Variants of a minibinder against thiosulfate sulfurtransferase

The target is thiosulfate sulfurtransferase from Adlercreutzia.

Target sequence: MRAYQVVDADYVERERGSMPLVDVRPPLLYDAGHIPTALNVRLDVAAASDDPAETLAELFRSEGIFPEDAVIVYCQSGIHAKIACDYLASVGYTELRLYAGSMNDWVGDPARPVEVSEAVLARAS

Starting binder sequence: MLLEDLTEEEWEIWEKYLKQVIEKFEEELKDPKKKKVYPKRIREEIERFIKALKKIYKRRIKR

Modelled complex:
Amino acid sequence: MRAYQVVDADYVERERGSMPLVDVRPPLLYDAGHIPTALNVRLDVAAASDDPAETLAELFRSEGIFPEDAVIVYCQSGIHAKIACDYLASVGYTELRLYAGSMNDWVGDPARPVEVSEAVLARAS
Amino acid sequence: MLLEDLTEEEWEIWEKYLKQVIEKFEEELKDPKKKKVYPKRIREEIERFIKALKKIYKRRIKR
Repeated sequence: MRAYQVVDADYVERERGSMPLVDVRPPLLYDAGHIPTALNVRLDVAAASDDPAETLAELFRSEGIFPEDAVIVYCQSGIHAKIACDYLASVGYTELRLYAGSMNDWVGDPARPVEVSEAVLARAS
Repeated sequence: MLLEDLTEEEWEIWEKYLKQVIEKFEEELKDPKKKKVYPKRIREEIERFIKALKKIYKRRIKR
């Protein structure tokens, strides 16, 4: 039984309004450009903790994302998003969607929308 | 805010931020502990990502 469903960019564009979309990259990359509607949940913080899987699940729950919810997870290249999905599956998440192509795939099509965090624009001004 | 909707002033602010992104990762890669965590190609991936973001914006203003 697979821990996650692998999805592509078309799925993400179509479904991101109907389920949570989570970017597990560091804030530096998230703030520079992310998929619209994406929440930033730092995998690196969870991975550094005493219990990475439970810590990541706590961070997901704090964003209102619970084990039975469908959720799309992505990062820069897909590698860390897969690690995040494995962690979440180990603590009971059953409806994970891994966007394996992640941000690298998303920005390869210039027609895909990209958001810049308001904090970047406000802080630099 | 959508990247394609940035004004010229907002674009300049954002472009300065992109330079800081590159500088930040260059400093982190000087630390052997962090260098082992990041793939060898991480700098190239970040540069490619930033180039793609700039291409998205510039394509918008050509239309």

All structures and outcomes here are computed predictions, and none has been tested by experiment.

Mutant 1. If the binder acquires Leu6Phe/Tyr17Arg, the complex is predicted to be less stable. Tyr17, in binder helix 1, hydrogen-bonds to the backbone of target Leu28 and lies against target Leu28, Asp31, Ala32 and Val120. Arginine keeps only Val120. In the binder's opening loop, Phe6 retains target Leu121 and adds Val116, so the missing tyrosine is the likelier cause. The starting binder remains the parent sequence.

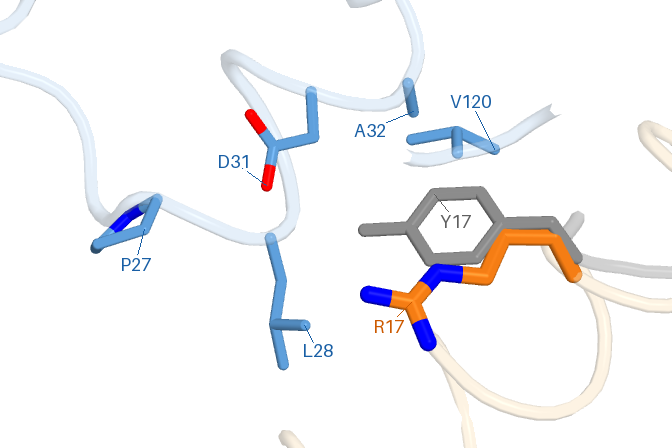
Tyr17Arg near target Leu28, Asp31, Ala32 and Val120, with the old side chain gray, the new one orange and target residues blue. The close-ups each come from a single predicted structure, whose polar contacts are dashed; the discussion ignores those that don't recur across predictions.

Mutant 2. Against the parent sequence, Leu3Pro/Ile56Val loses heavily on predicted affinity. The mutant cannot be placed reliably on the target. In the parent, Leu3 makes a backbone hydrogen bond with target Val114, and Ile56 in helix 3 touches target Val107 and Pro110. Proline lacks an amide hydrogen and restricts the backbone, which may disrupt the pairing.

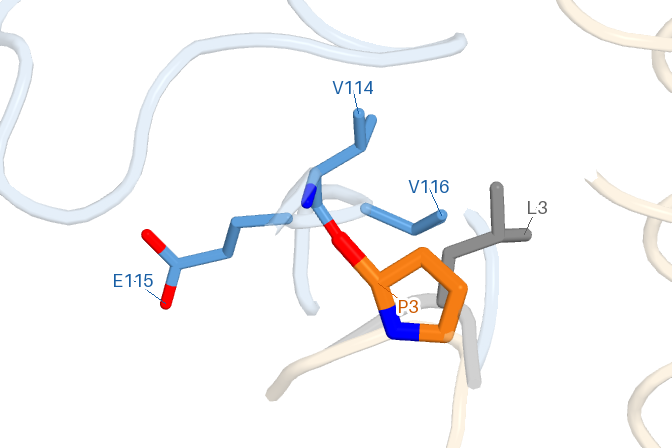
Leu3Pro beside target Val114, Glu115 and Val116.

Mutant 3. Ile13Arg/Trp14Phe/Tyr17Asn weakens the modelled association. All three mutations lie in helix 1. Phe14 makes nonpolar contacts but cannot supply tryptophan's hydrogen bond to the backbone of target Ala32. Arg13 trades packing against target Leu121 and Ala124 for a bond to the Leu121 backbone, while Asn17 leaves target Leu28 for the backbones of Val120 and Ala124. The new hydrogen bonds apparently do not repay the losses.

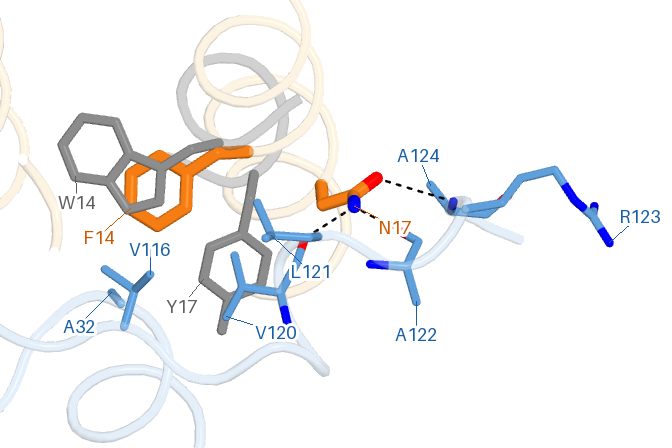
Tyr17Asn and Trp14Phe near target Ala32, Val116, Val120 and Ala124.

Mutant 4. With Tyr17Asn/Phe25Leu, the complex is expected to be less stable. Asn17 bonds to the backbone of target Val120 but gives up Leu28, Asp31 and Ala32. Farther along helix 1, residue 25 switches from target Leu29 to Leu28. Asparagine seems too short to bridge two target helices as tyrosine does.

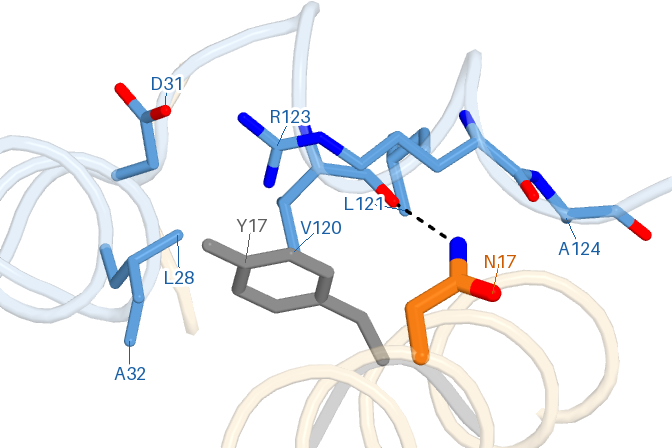
Tyr17Asn with target Leu28, Ala32, Val120 and Arg123.

Mutant 5. Lys24Leu/Arg59Thr wins on predicted affinity. Residue 24 in helix 1 still touches target Leu28, and leucine plausibly suits this nonpolar neighbor better than lysine. In helix 3, Thr59 only grazes target Pro110, which arginine rested against, while binder Arg60 gains a hydrogen bond to the backbone of target Arg112. Either mutation could be responsible, and both enter the parent sequence.

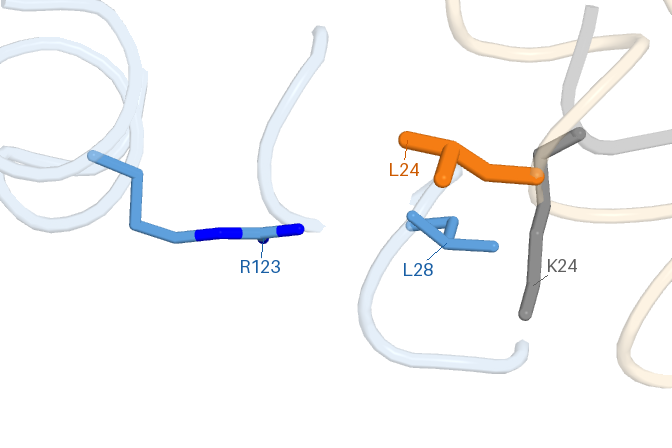
Lys24Leu near target Leu28 and Arg123.

Mutant 6. Relative to the new parent, Ile13Trp/Glu45Thr/Phe49Val greatly weakens the computed association. No dependable complex emerges. The parent's Phe49, in helix 3, sits among target Leu29, Gln76, Met103 and Val107, a space valine probably cannot fill. A bulky Trp13 might also crowd target Leu121, whereas binder Glu45 has only marginal contacts to lose.

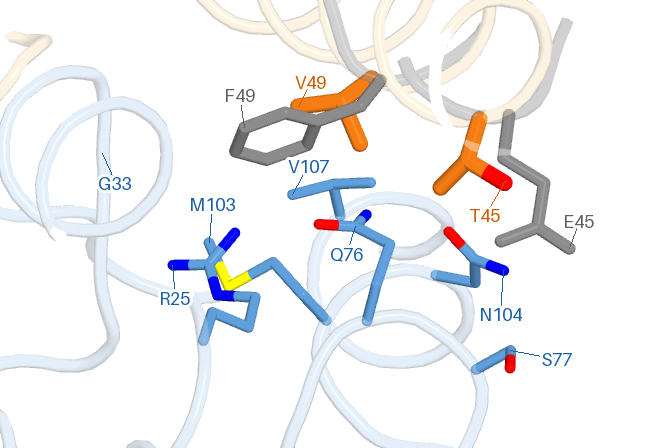
Phe49Val and Glu45Thr near target Gln76, Met103, Asn104 and Val107.

Mutant 7. Given Leu2Tyr/Glu28Tyr, the complex is predicted to be about as stable as before. Tyr2 settles against target Pro36, Pro113 and Glu115, which leucine only brushes. Binder residue 28 leaves target Leu28 for Pro26 and a hydrogen bond to Asp44. The added contacts bring no evident benefit, and the parent is kept.

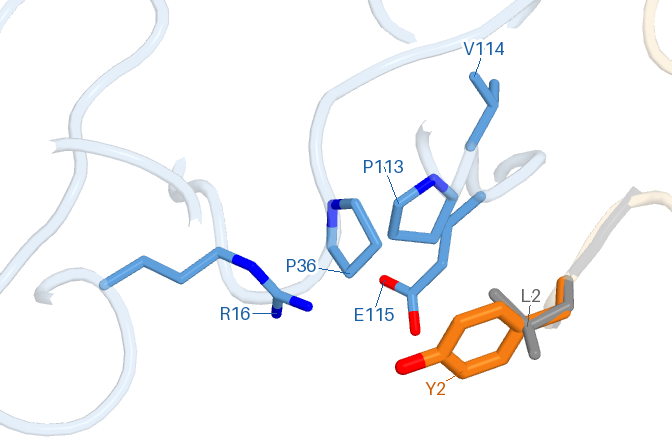
Leu2Tyr with target Pro36, Pro113 and Glu115.

Mutant 8. Glu10Gln/Leu24Tyr/Arg41Gly beats the parent sequence on predicted affinity. Residue 10 in helix 1 stays on target Leu121, residue 24 stays on target Leu28, and binder loop residue 41 has no lasting contact in either form. Binder Phe25 gains target Leu29, but other interactions disappear, so the contacts do not readily explain the result. All three mutations are carried forward.

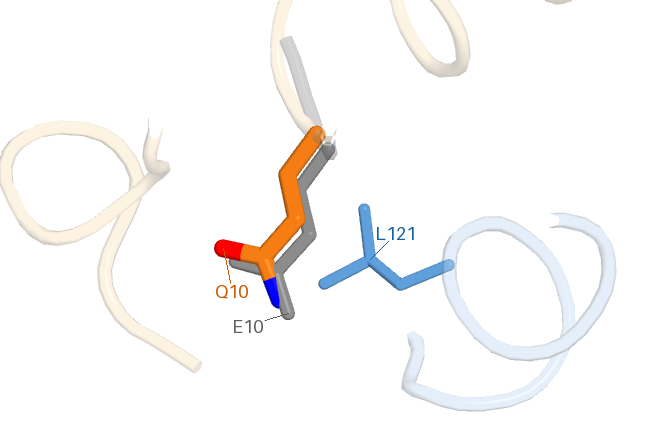
Glu10Gln beside target Leu121.

Mutant 9. Tyr17Asn/Arg60Val sharply weakens the modelled association. Asn17 again holds target Val120 while losing Asp31, Ala32 and the bond to Leu28. Val60, in helix 3, cannot make arginine's hydrogen bond to the backbone of target Ala111. Losing links from both binder helices may explain the size of the drop.

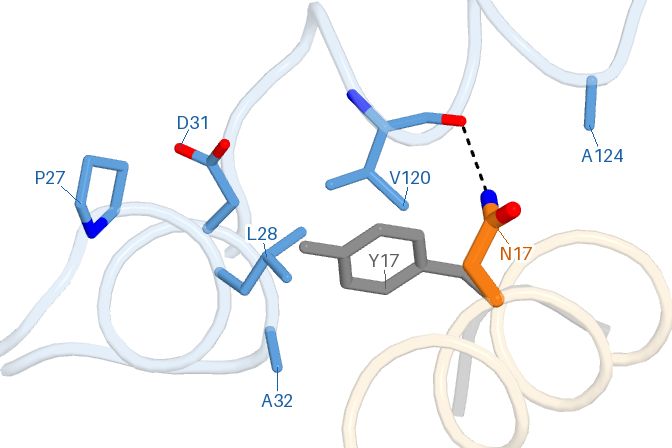
Tyr17Asn near target Leu28, Asp31, Ala32 and Val120.

Mutant 10. If the binder takes on Gln10Arg/Phe49Val, the complex is expected to be far less stable. Arg10 preserves the contact with target Leu121. Val49, however, loses target Leu29 and Val107 and scarcely reaches Gln76 and Met103. This suggests that the site needs the reach of a ring as well as nonpolar character.

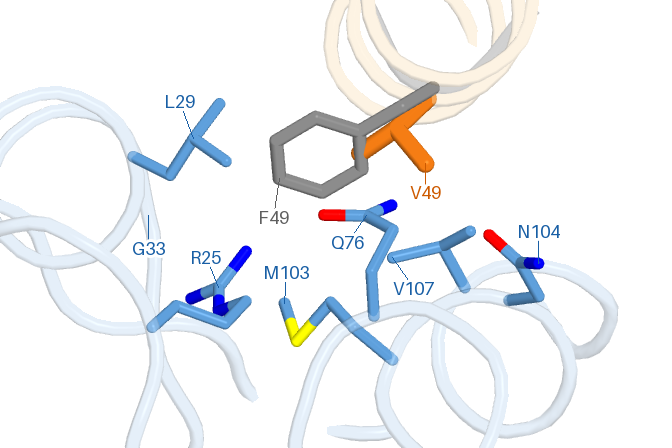
Phe49Val with target Leu29, Gln76, Met103 and Val107.

Mutant 11. Leu3Glu/Ile46Thr falls far behind the parent on predicted affinity. Its binding arrangement is uncertain. In the parent, Leu3 covers target Val114 and Val116, and Ile46 in helix 3 meets target Leu29. Both mutations bring polar groups to nonpolar surfaces, where shedding water is probably costly.

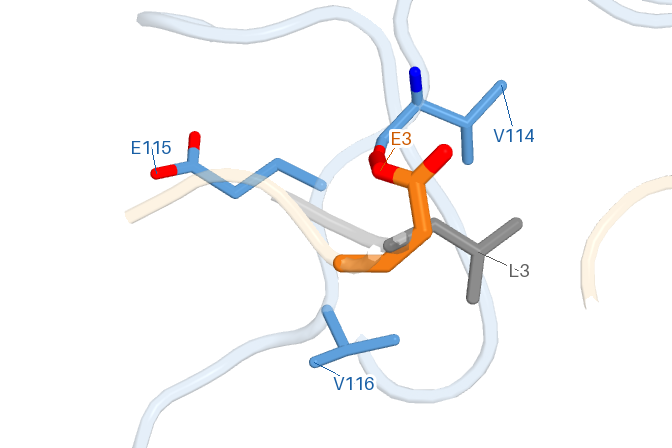
Leu3Glu beside target Val114, Glu115 and Val116.

Mutant 12. Glu45Asp/Phe49Tyr/Ile56Val weakens the computed association. The shorter Asp45 loses target Gln76 and the hydrogen bond to Asn104. Tyr49 gains hydrogen bonds to target Arg25 and the Gly33 backbone but lets go of Leu29, while Val56 keeps isoleucine's partners. The cost plausibly lies at position 45, 49 or both.

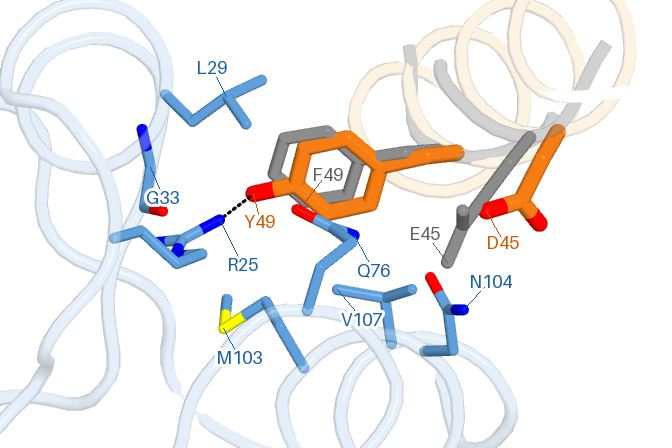
Phe49Tyr and Glu45Asp near target Arg25, Leu29, Gly33 and Asn104.

Mutant 13. With Tyr17Asn/Arg63Lys, the predicted complex is less stable. The binder's last residue has no persistent target contact as arginine or lysine, so this comes close to testing position 17 alone. Asn17 touches only target Val120, supporting the inference that tyrosine's ring and its bond to target Leu28 matter.

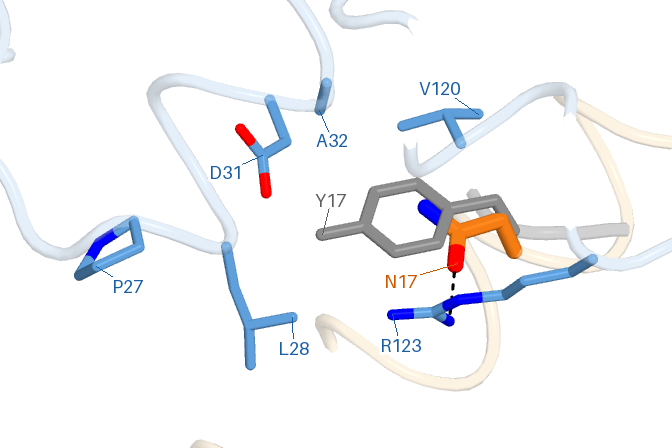
Tyr17Asn with target Leu28, Asp31, Ala32 and Val120.

Mutant 14. Against the parent sequence, Gln10Val/Tyr17Arg loses on predicted affinity. Val10 hardly reaches target Leu121, which binder Leu6 also releases. Arg17 exchanges all of tyrosine's contacts for one with target Arg123. A long, flexible side chain seems no substitute for the ring.

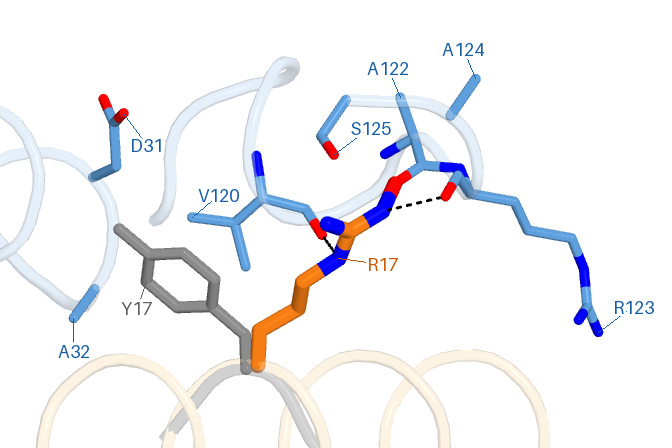
Tyr17Arg near target Asp31, Ala32, Val120 and Arg123.

Mutant 15. Leu2Arg/Leu3Ile strengthens the modelled association. Arg2 lies against target Pro36, Pro113 and Glu115 and forms a salt bridge with Glu115, despite the nearby positive charge of target Arg16. Ile3 keeps the backbone bond and packing with target Val114 but loses Val116. Tyr2 reaches the same surface in mutant 7 without a net gain, so the salt bridge is an attractive explanation, although Ile3 may contribute. Both mutations join the parent sequence.

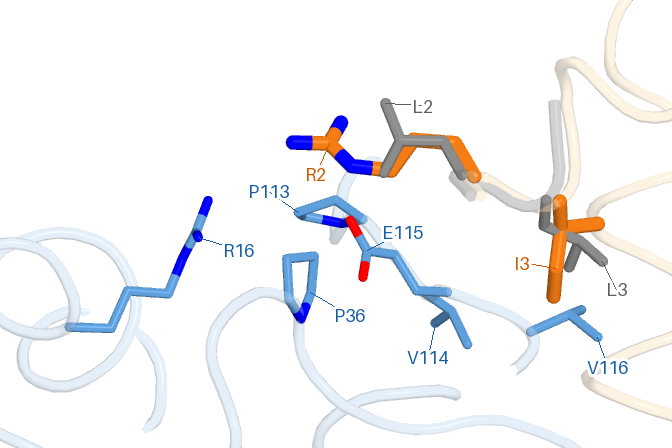
Leu2Arg and Leu3Ile with target Arg16, Pro36, Pro113, Val114 and Glu115.

Mutant 16. Assuming the binder acquires Tyr17Thr/Ile46Trp, the complex is predicted to be less stable. Thr17 retains target Ala32 and Val120 but loses Asp31, Arg123 and the bond to Leu28. Trp46 leaves target Leu29, perhaps because it is too large for isoleucine's place. The salt bridge from binder Arg2 also disappears.

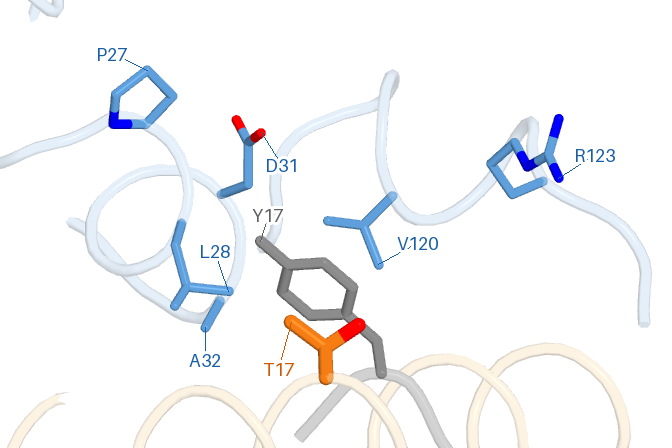
Tyr17Thr near target Leu28, Ala32, Val120 and Arg123.

Mutant 17. Tyr17Asn/Phe25Leu loses by a wide margin on predicted affinity. Asn17 hydrogen-bonds to target Arg123 instead of Leu28, Leu25 comes away from target Leu29, and binder Arg2 loses its salt bridge. The same pair costs less in mutant 4, suggesting that its effect depends on the surrounding sequence.

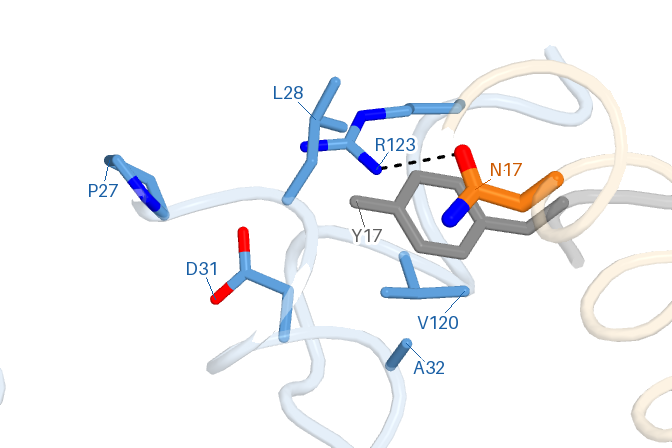
Tyr17Asn with target Leu28, Asp31, Val120 and Arg123.

Mutant 18. Met1Ile/Leu53Glu greatly weakens the computed association. Ile1 preserves the backbone pairing with target Val116, though not the bond to Glu118. Leu53, in helix 3, rests on target Ala32 and Gly33, and glutamate loses both. Nearby, binder Phe49 loses target Leu29 and Met103. A charge in this nonpolar patch is the likelier problem.

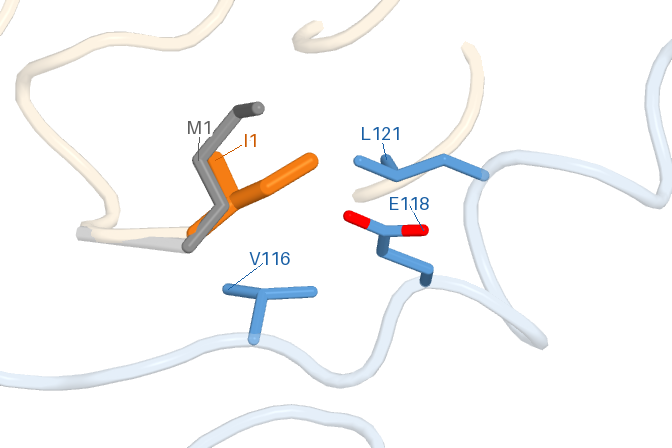
Met1Ile beside target Val116, Glu118 and Leu121.

Mutant 19. With Leu6Asp/Phe49Tyr, the complex is expected to be far less stable. No trustworthy bound structure is obtained. Aspartate replaces a nonpolar partner of target Leu121 with a charge, and Tyr49 adds a hydroxyl at a largely nonpolar site. Tyr49 accompanies a smaller loss in mutant 12, which casts suspicion on Asp6 without isolating it.

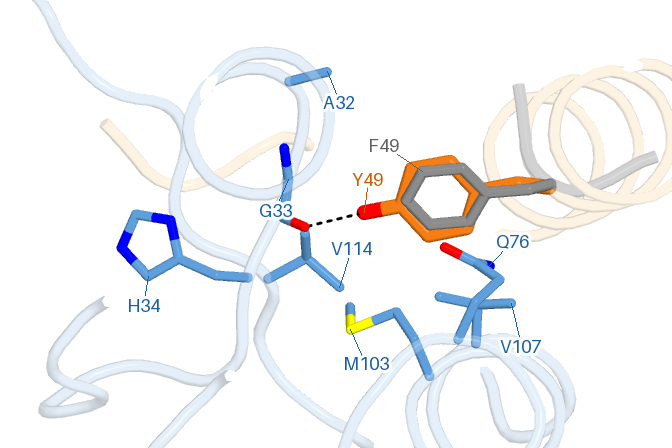
Phe49Tyr near target Gly33, Gln76, Met103 and Val107.

The best design overall is mutant 15, which carries Leu2Arg/Leu3Ile/Glu10Gln/Lys24Tyr/Arg41Gly/Arg59Thr relative to the start. It is predicted to bind far better than the starting binder, and its interface is modelled with confidence.

Final binder sequence: MRIEDLTEEQWEIWEKYLKQVIEYFEEELKDPKKKKVYPKGIREEIERFIKALKKIYKTRIKR

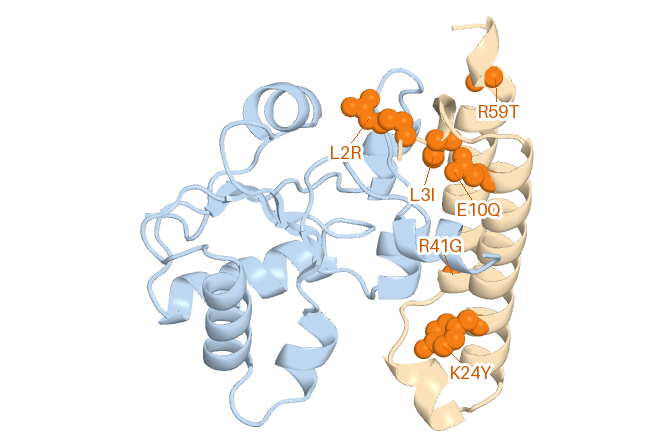
The final complex, with the target pale blue, the binder pale orange and side chains that differ from the start as orange spheres.

Against this target, the predictions favor an opening loop whose residues 1 and 3 pair, backbone to backbone, with target Val116 and Val114. They favor nonpolar side chains at binder positions 3 and 6, and probably arginine at 2 to meet target Glu115.

In helix 1, they favor Trp14 and Tyr17, which combine ring packing with hydrogen bonds to the target backbone at Ala32 and Leu28. Every mutant lacking Tyr17 ranks lower, though each also carries another mutation. Leucine or tyrosine at binder position 24 and phenylalanine at 25 cover target Leu28 and Leu29. In helix 3, the preferred set is Ile46, Phe49 and Leu53 against the patch around target Leu29, Ala32, Met103 and Val107, with binder Glu45 reaching target Asn104.

The predictions argue against proline at binder position 3, acidic residues at 3, 6 or 53, threonine or tryptophan at 46, and valine or tyrosine at 49. In these comparisons, new hydrogen bonds do not appear to make up for lost aromatic packing.